# Shaping a helical minibinder against a ubiquitin-fold protein

A tyrosine sits in a loop beside the strands that form this binding site, offering both an aromatic ring to pack against and backbone groups for hydrogen bonding. It belongs to the target, a membrane-anchored ubiquitin-fold protein from Pentapetalae. Every structure here was a computed model of target and binder together, and every binding outcome was predicted from such models, not measured.

Target sequence: MSEADLVDIKFRLYDGSDIGPFRYSATSTVDMLKQRIVSDWPKGKTVVPKAVNEVKLISSGKILENDKTVGQCKVPFGEVAGGIIIMHVVVQPSLAKTKTEKKIDDSPRKTVCSCSIL

Starting binder, 64 residues: SKLAEYMETIRLLRMVLRMSRAMIRMREAAAGPGDVEIHRQIRNLKRYARELRRMIRENEAMAQ

Here is the predicted structure of the unmutated complex.
């Protein structure tokens, strides 16, 4: 594994604090980065991801796809700061699990109307 | 499609921006004069909110 394929990534949290930097191969996937973030999440934060699917990474204003590699995502940045990349971490508790988007498909008042106790 | 990707990005960024603004307001309400750490956090959050708004505008323009 050559040093030319390694990058340092720092993850910036919603409160402006950082996790890392950590060293990854350019072939590491976004999914692998998210696993590390969940595993190493700092204690005492108000928002805590419970699973990888609650984490989104943003780089250069774009949400990174799980199947992309670091090399694919960071190409515009890879040489800028000698390999230190900052990715923004978004935690969406229950968003990937909640049916907010799926409830839209079936949002007609069927569920609410049948329960008029109040 | 690329349009759907831009719209999803906008949705997520707006949610994060709303969270950041809420955190700023909570910290501003709790901050006293000499709370150097809280003021540092507010400054960082405000810079982050500006970045989020810029990213939202860029994605909105691409979705046009």
């Amino acid at each position: 594994m050559s040093e030319a394929d390694l990058v340092d990534i720092k993850f910036r949290l919603y409160d402006g604090s950082d996790i890392g930097p950590f060293r990854y191969s350019a072939t590491s996937t976004v999914d692998m980065l998210k696993q590390r973030i969940v595993s190493d999440w700092p204690k005492g934060k108000t928002v805590v991801p419970k699973a990888v699917n609650e984490v989104k990474l943003i780089s250069s204003g774009k949400i990174l796809e799980n199947d992309k590699t670091v090399g694919q995502c960071k190409v515009p940045f890879g040489e800028v700061a000698g390999g230190i990349i900052i990715m923004h971490v978004v935690v969406q508790p229950s968003l990937a699990k909640t049916k907010t988007e799926k409830k839209i498909d079936d949002s007609p008042r069927k569920t609410v109307c049948s329960c008029s106790i109040l | 499609s690329k349009l759907a990707e831009y719209m999803e990005t906008i949705r997520l960024l707006r949610m994060v921006l709303r969270m950041s603004r809420a955190m700023i307001r909570m910290r501003e309400a709790a901050a006293g004069p000499g709370d150097v750490e809280i003021h540092r956090q507010i400054r960082n959050l405000k810079r982050y909110a500006r970045e989020l708004r810029r990213m939202i505008r860029e994605n909105e323009a691409m979705a046009q």

The binder's first helix lay across target I58, I63 and V90 and reached the tyrosine, Y14. Its second helix met target Y14, D15, G61 and H88. Each design was made from the parent sequence, meaning the best one up to that point.

## Design 1: R11M+L45F

Binder R11, in the first helix, had no lasting target contact, while L45, in the second, rested against target D15. With both edits in place, predicted binding was about the same, and the parent sequence stayed. The variant could not be placed reliably, so its contacts offered no explanation.

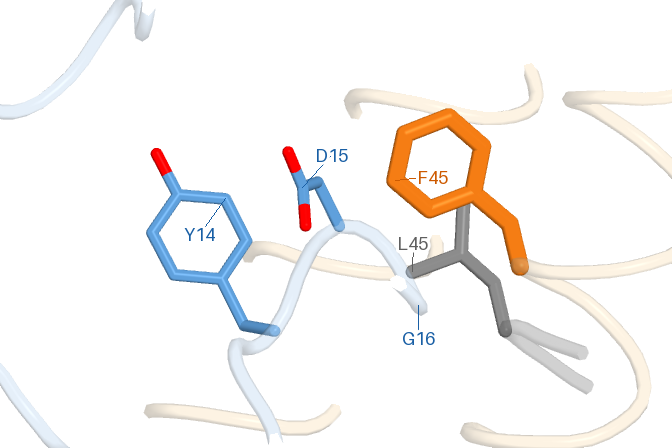
L45F near target Y14, D15 and G16, with the old side chain gray, the new one orange and target residues blue. These views use one predicted model apiece and draw its polar contacts as dashes; only those that persist from model to model count as bonds in the text.

## Design 2: E8M+L45G

Binder E8, in the first helix, grazed target I63, and L45 lay against target D15. This variant brought no predicted gain or loss and was set aside. Its pose was uncertain, but tolerance of glycine suggested that the leucine had contributed little.

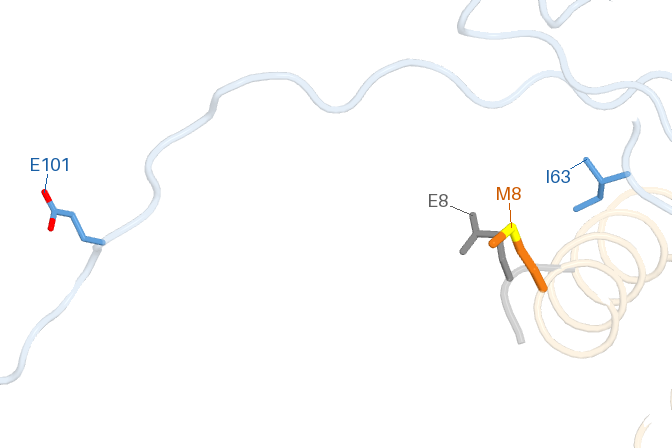
E8M beside target I63 and E101.

## Design 3: N44D

Binder N44, in the second helix, only brushed target G16. The edit left predicted binding essentially unchanged and was not kept. No dependable pose showed where the new negative charge went.

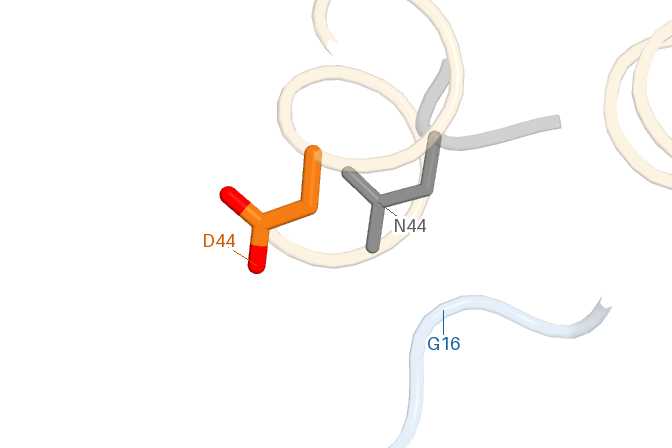
N44D beside target G16.

## Design 4: L13K+R27Y+N59Y

In the binder's first helix, L13 touched target I58 and R27 had no regular partner; in the second, N59 hydrogen-bonded to the backbone of target G61. Together the edits made a looser predicted binder and were dropped. The pose was unresolved. Lysine beside a hydrophobic isoleucine may have been costly, but its effect was not isolated.

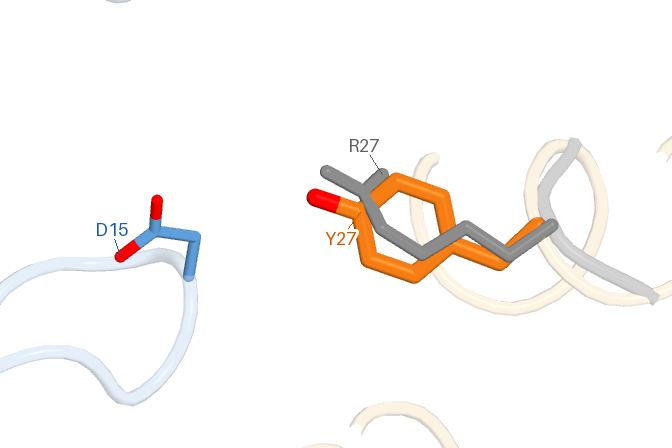
R27Y near target D15, with the variant laid onto the parent's pose.

## Design 5: L45T

Consider binder L45 alone, a hydrocarbon side chain against target D15. Replacing it with threonine helped predicted binding greatly, and this became the parent sequence.

T45 kept the packing and added a hydrogen bond to the D15 backbone. The binder shifted, bringing its E8, L12 and V16 against target I63, I58 and Y14, respectively. Binder M55 and N59 lost their hold on target G61, and binder E5 left the like-charged target E65. A compact hydroxyl-bearing residue probably suited the polar loop and let the helices settle better.

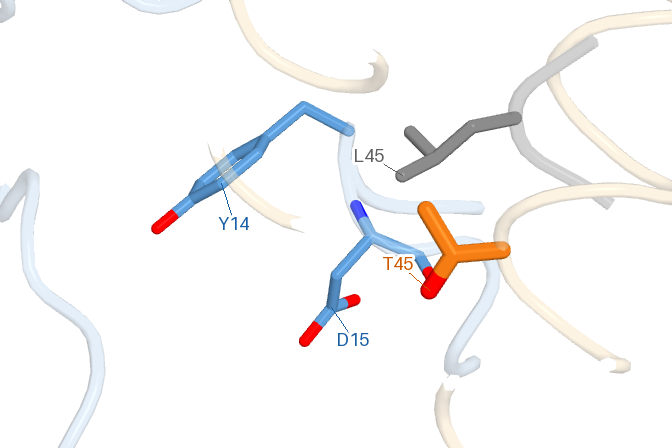
L45T beside target Y14 and D15.

## Design 6: L12E+S20A+T45I

In the first helix, binder L12 nestled among target K56, I58, I63 and V90, and S20 hydrogen-bonded to the target Y14 backbone. Binder T45 bonded to the target D15 backbone. With these edits, the binder was expected to bind far less tightly, and they were discarded.

No reliable pose emerged. The edits put a charge at a largely hydrophobic contact and removed hydrogen-bonding hydroxyls, any of which could have mattered.

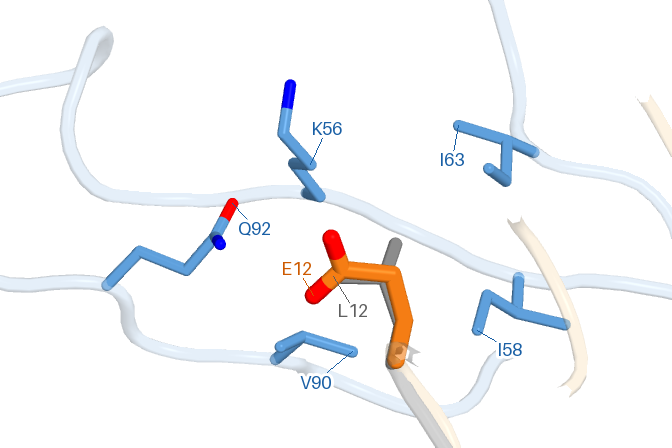
L12E among target K56, I58, I63, V90 and Q92, laid onto the parent's pose.

## Design 7: T45Y

Binder T45 held target D15 through packing and a backbone hydrogen bond. With tyrosine in its place, modelled binding was far worse, so threonine stayed.

Y45 lay against target Y14 and D15 without that bond. The pose shifted, breaking binder S20's bond to target Y14 and pulling binder L12 off target I58. The bulky ring probably disturbed the seating of both helices.

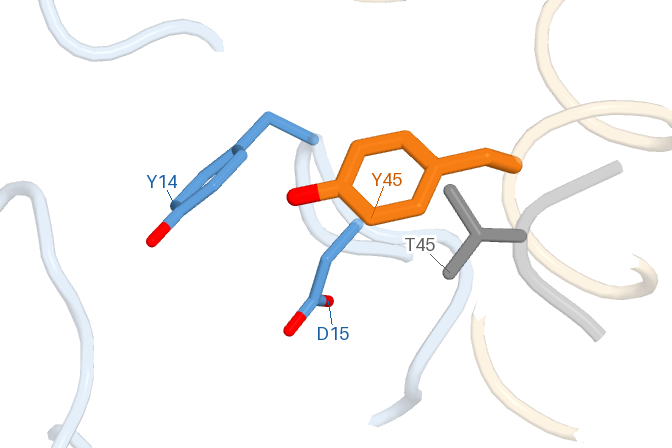
T45Y beside target Y14 and D15.

## Design 8: R18P+N59E

Binder R18, in the first helix, made no consistent target contact, and N59 now just skimmed target G61. The variant was predicted to be about even and was not adopted.

Neither new residue engaged the target further. Elsewhere, a salt bridge formed between binder R27 and target D15 while one between binder E51 and target R12 disappeared, so gains and losses may have cancelled.

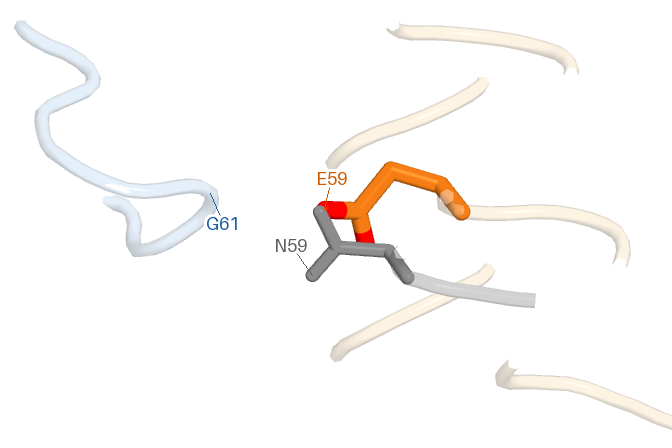
N59E beside target G61.

## Design 9: M23T+N44R

Binder M23, in the first helix, leaned on target Y14, and N44 now hydrogen-bonded to the target G16 backbone. The pair strengthened predicted binding and entered the parent sequence.

T23 only grazed target Y14 and D15, while R44 stretched over target G16 and S17, despite the nearby positive charge of target K45. Less crowding at 23 or longer reach at 44 could explain the gain.

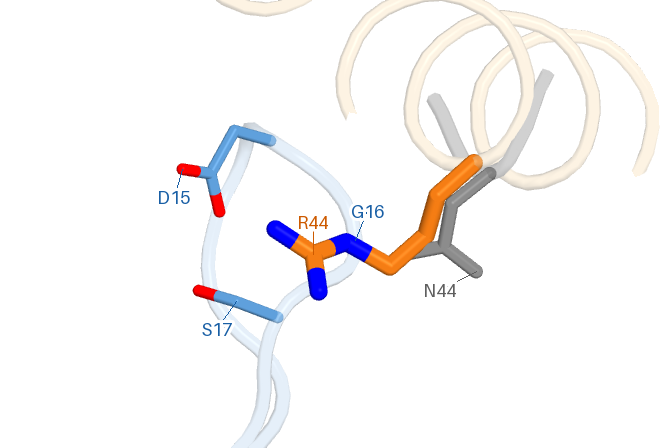
N44R beside target D15, G16 and S17.

## Design 10: M15L+V16T+M19Q

Along the binder's first helix, M15 touched target Q92, V16 touched target Y14 and V90, and M19 touched target Y14 and V47. The edits made a tighter predicted binder, and all three were carried forward.

L15 stayed against Q92 and T16 against Y14. Q19 preserved methionine's packing and added a hydrogen bond to the target V91 backbone. An amide of similar reach plausibly suited this spot, although no single edit could be credited.

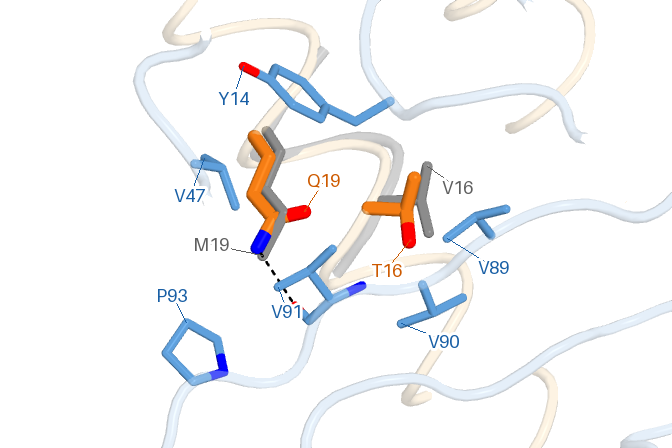
M19Q and V16T with target residues including Y14, V47, V90 and V91.

## Design 11: L12F

Now take binder L12, seated among target K56, I58, I63 and V90. Phenylalanine hardly changed predicted binding, and leucine was retained. F12 exchanged target I58 for Q92, suggesting that the patch accepted a larger hydrophobic group without rewarding it.

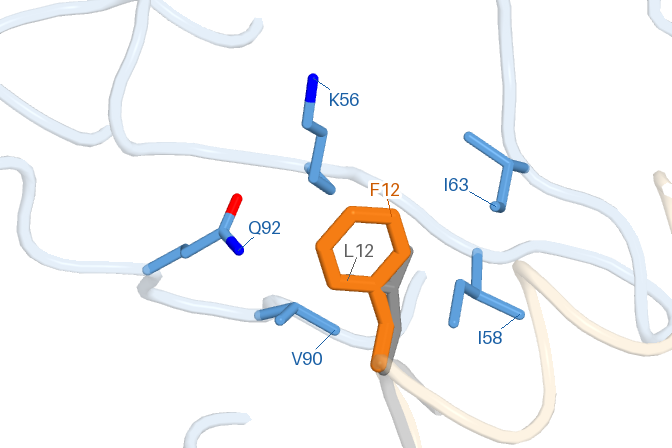
L12F among target K56, I58, I63, V90 and Q92.

## Design 12: L15N+T16D

Binder L15 rested on target Q92, and T16 on target Y14. With these edits, much weaker binding was expected, and the parent sequence stood.

N15 hydrogen-bonded to the target V91 backbone, while D16 sat against target Y14 and V90. Stripping water from a carboxylate in such nonpolar surroundings may have outweighed the new bond, though losing leucine could also have contributed.

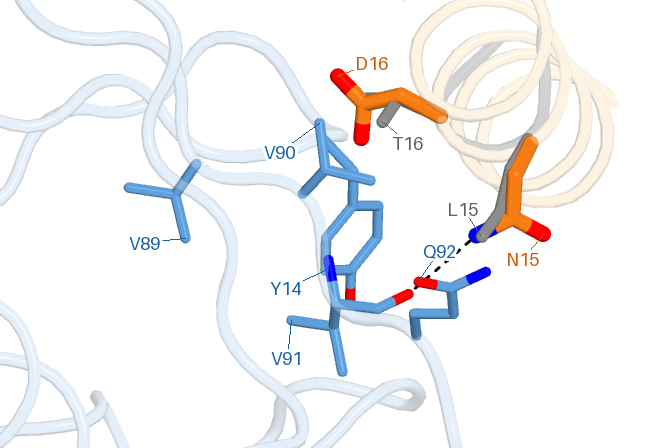
T16D and L15N near target Y14, V89, V90, V91 and Q92.

## Design 13: S20F+R44L

Binder S20 bonded to the target Y14 backbone. Binder R44 covered target G16 and S17, and by now made a salt bridge and a backbone hydrogen bond with target D15. With both replaced, computed binding fell sharply, and the design was dropped.

F20 pressed against target Y14 and G16, L44 found no stable partner, and the binder shifted, separating its T16 from target Y14. Hydrophobic bulk seemed a poor substitute for polar contacts along this loop.

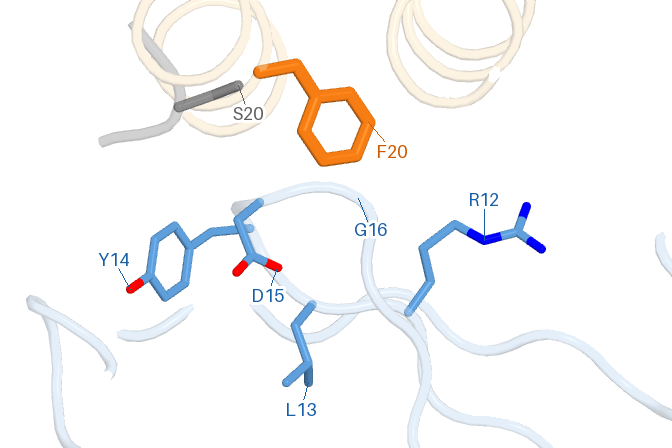
S20F beside target R12, L13, Y14, D15 and G16.

## Design 14: Q19M+R44E

Binder Q19 bonded to the target V91 backbone, and R44 paired with target D15. The variant showed no clear predicted gain or loss and was not kept.

M19 still touched target Y14 and V47, and E44 touched target G16, but their predecessors' polar bonds were gone. The contacts did not explain this tolerance, which cautioned against treating either Q19 or R44 as essential.

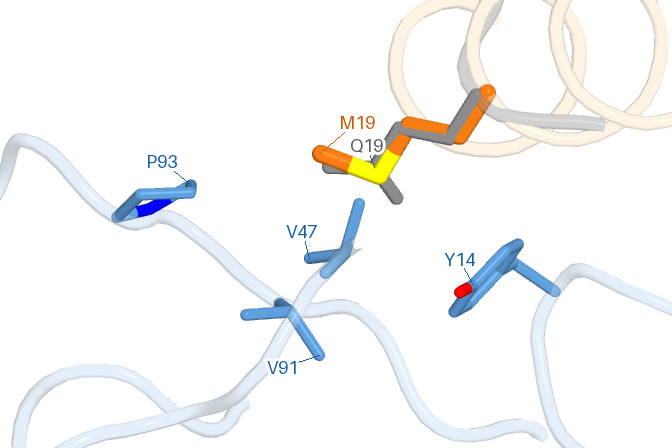
Q19M near target Y14, V47, V91 and P93.

## Design 15: R44H+T45H

Binder R44 and T45 both engaged target D15. The histidines weakened predicted binding and were rejected.

H44 bonded to the target G16 backbone without the salt bridge, and H45 kept the bond to the D15 backbone. Hydrogen bonding alone was apparently insufficient; the rings may have fitted the loop less well.

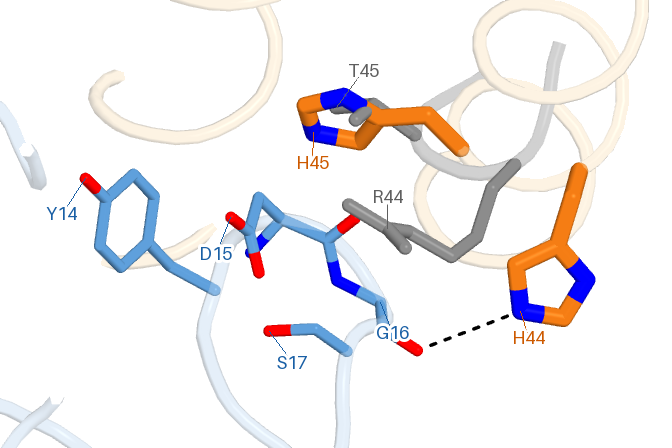
R44H and T45H beside target Y14, D15, G16 and S17.

## Design 16: T23M+T45L

Binder T23 lightly brushed target Y14, D15 and T46, while T45 bonded to the target D15 backbone. Restoring both starting residues made a far looser predicted binder, so the threonines remained.

M23 packed more fully against the same neighbours, and L45 touched D15 without a hydrogen bond. Given design 5, position 45 probably accounted for much of the loss.

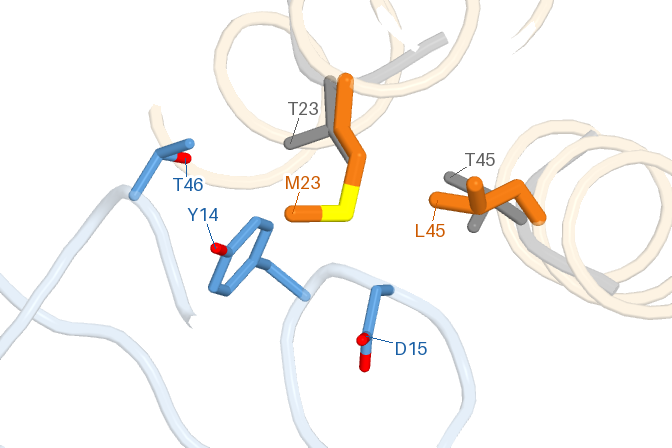
T23M and T45L near target Y14, D15 and T46.

## Design 17: L12F+Q19G+R44P

Here binder L12 occupied the patch around target I58, Q19 met target Y14, V47 and V91, and R44 lay along target D15 to S17. The combination badly hurt predicted binding and was abandoned.

The variant had no trustworthy pose. Since L12F alone was tolerated, suspicion fell on glycine and proline, which can both destabilize helices.

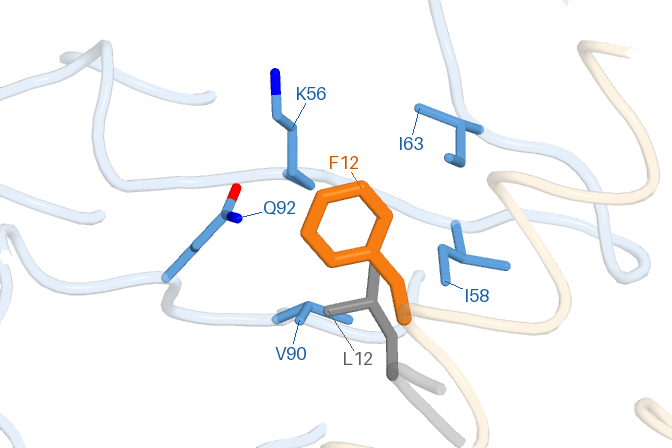
L12F with target K56, I58, I63, V90 and Q92.

## Design 18: L15M

Binder L15 lay against target Q92. With methionine, the binder was expected to bind about as tightly, and leucine stayed. M15 made the same contact, suggesting that either nonpolar side chain would serve.

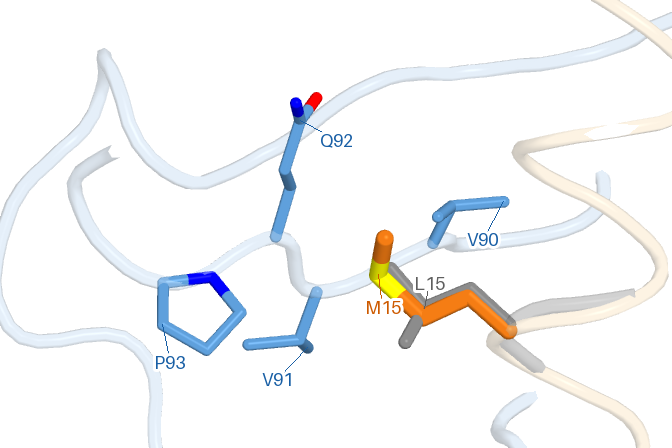
L15M near target V90, V91, Q92 and P93.

## Design 19: T9L

Binder T9, in the first helix, touched target I63. With leucine in place, predicted binding was much the same, and the edit was not retained. L9 also reached target I58 and G61, but the broader contact apparently added little.

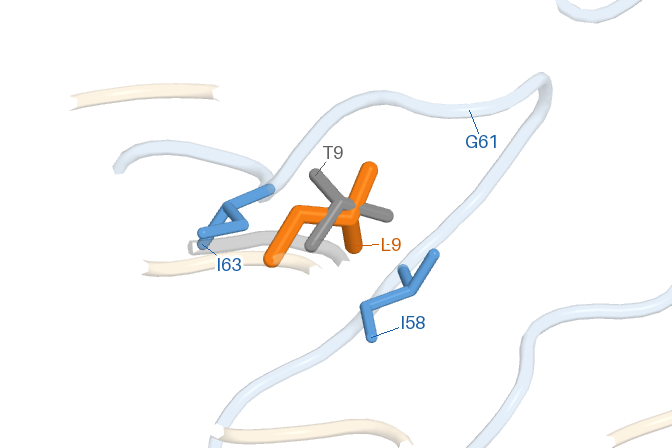
T9L beside target I58, G61 and I63.

## What this target wants from a binder

Design 10 was the best overall, carrying M15L+V16T+M19Q+M23T+N44R+L45T. It was predicted to bind far better than the start, with a confidently modelled interface.

Best sequence: SKLAEYMETIRLLRLTLRQSRATIRMREAAAGPGDVEIHRQIRRTKRYARELRRMIRENEAMAQ

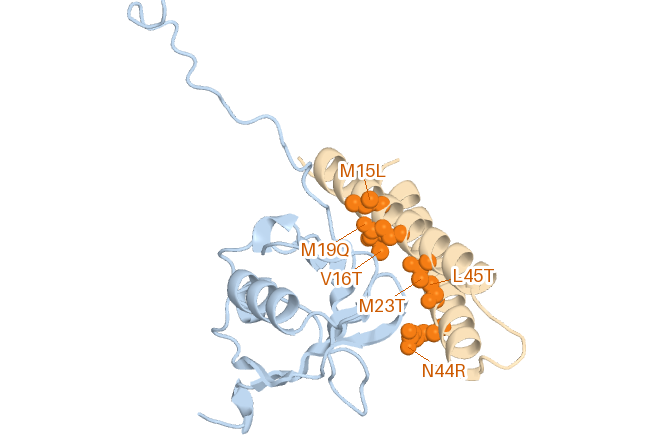
The whole final complex, with the target pale blue, the binder pale orange and side chains that differ from the start as orange spheres.

The predictions most clearly favored threonine at binder position 45, compact and able to hydrogen-bond to the target D15 backbone. Serine at binder 20 appeared to play a similar role at target Y14, although it was never edited alone. On the target's I58, I63 and V90 patch, they favored a hydrophobic residue at binder 12, either leucine or phenylalanine. Binder Y48 spanned target R12, Y14 and H88 but went untested.

Grouped edits gave softer support to threonine at binder 16 and 23. Position 15 accepted leucine or methionine, and glutamine at 19 and arginine at 44 could be exchanged together for methionine and glutamate. The predictions disfavored leucine or tyrosine at 45, along with combinations that put an acid at 12 or 16, a large ring at 20, or helix breakers at 19 and 44. Overall, they favored small polar side chains against the backbone of the target's tyrosine loop and uncharged packing across the neighbouring hydrophobic patch.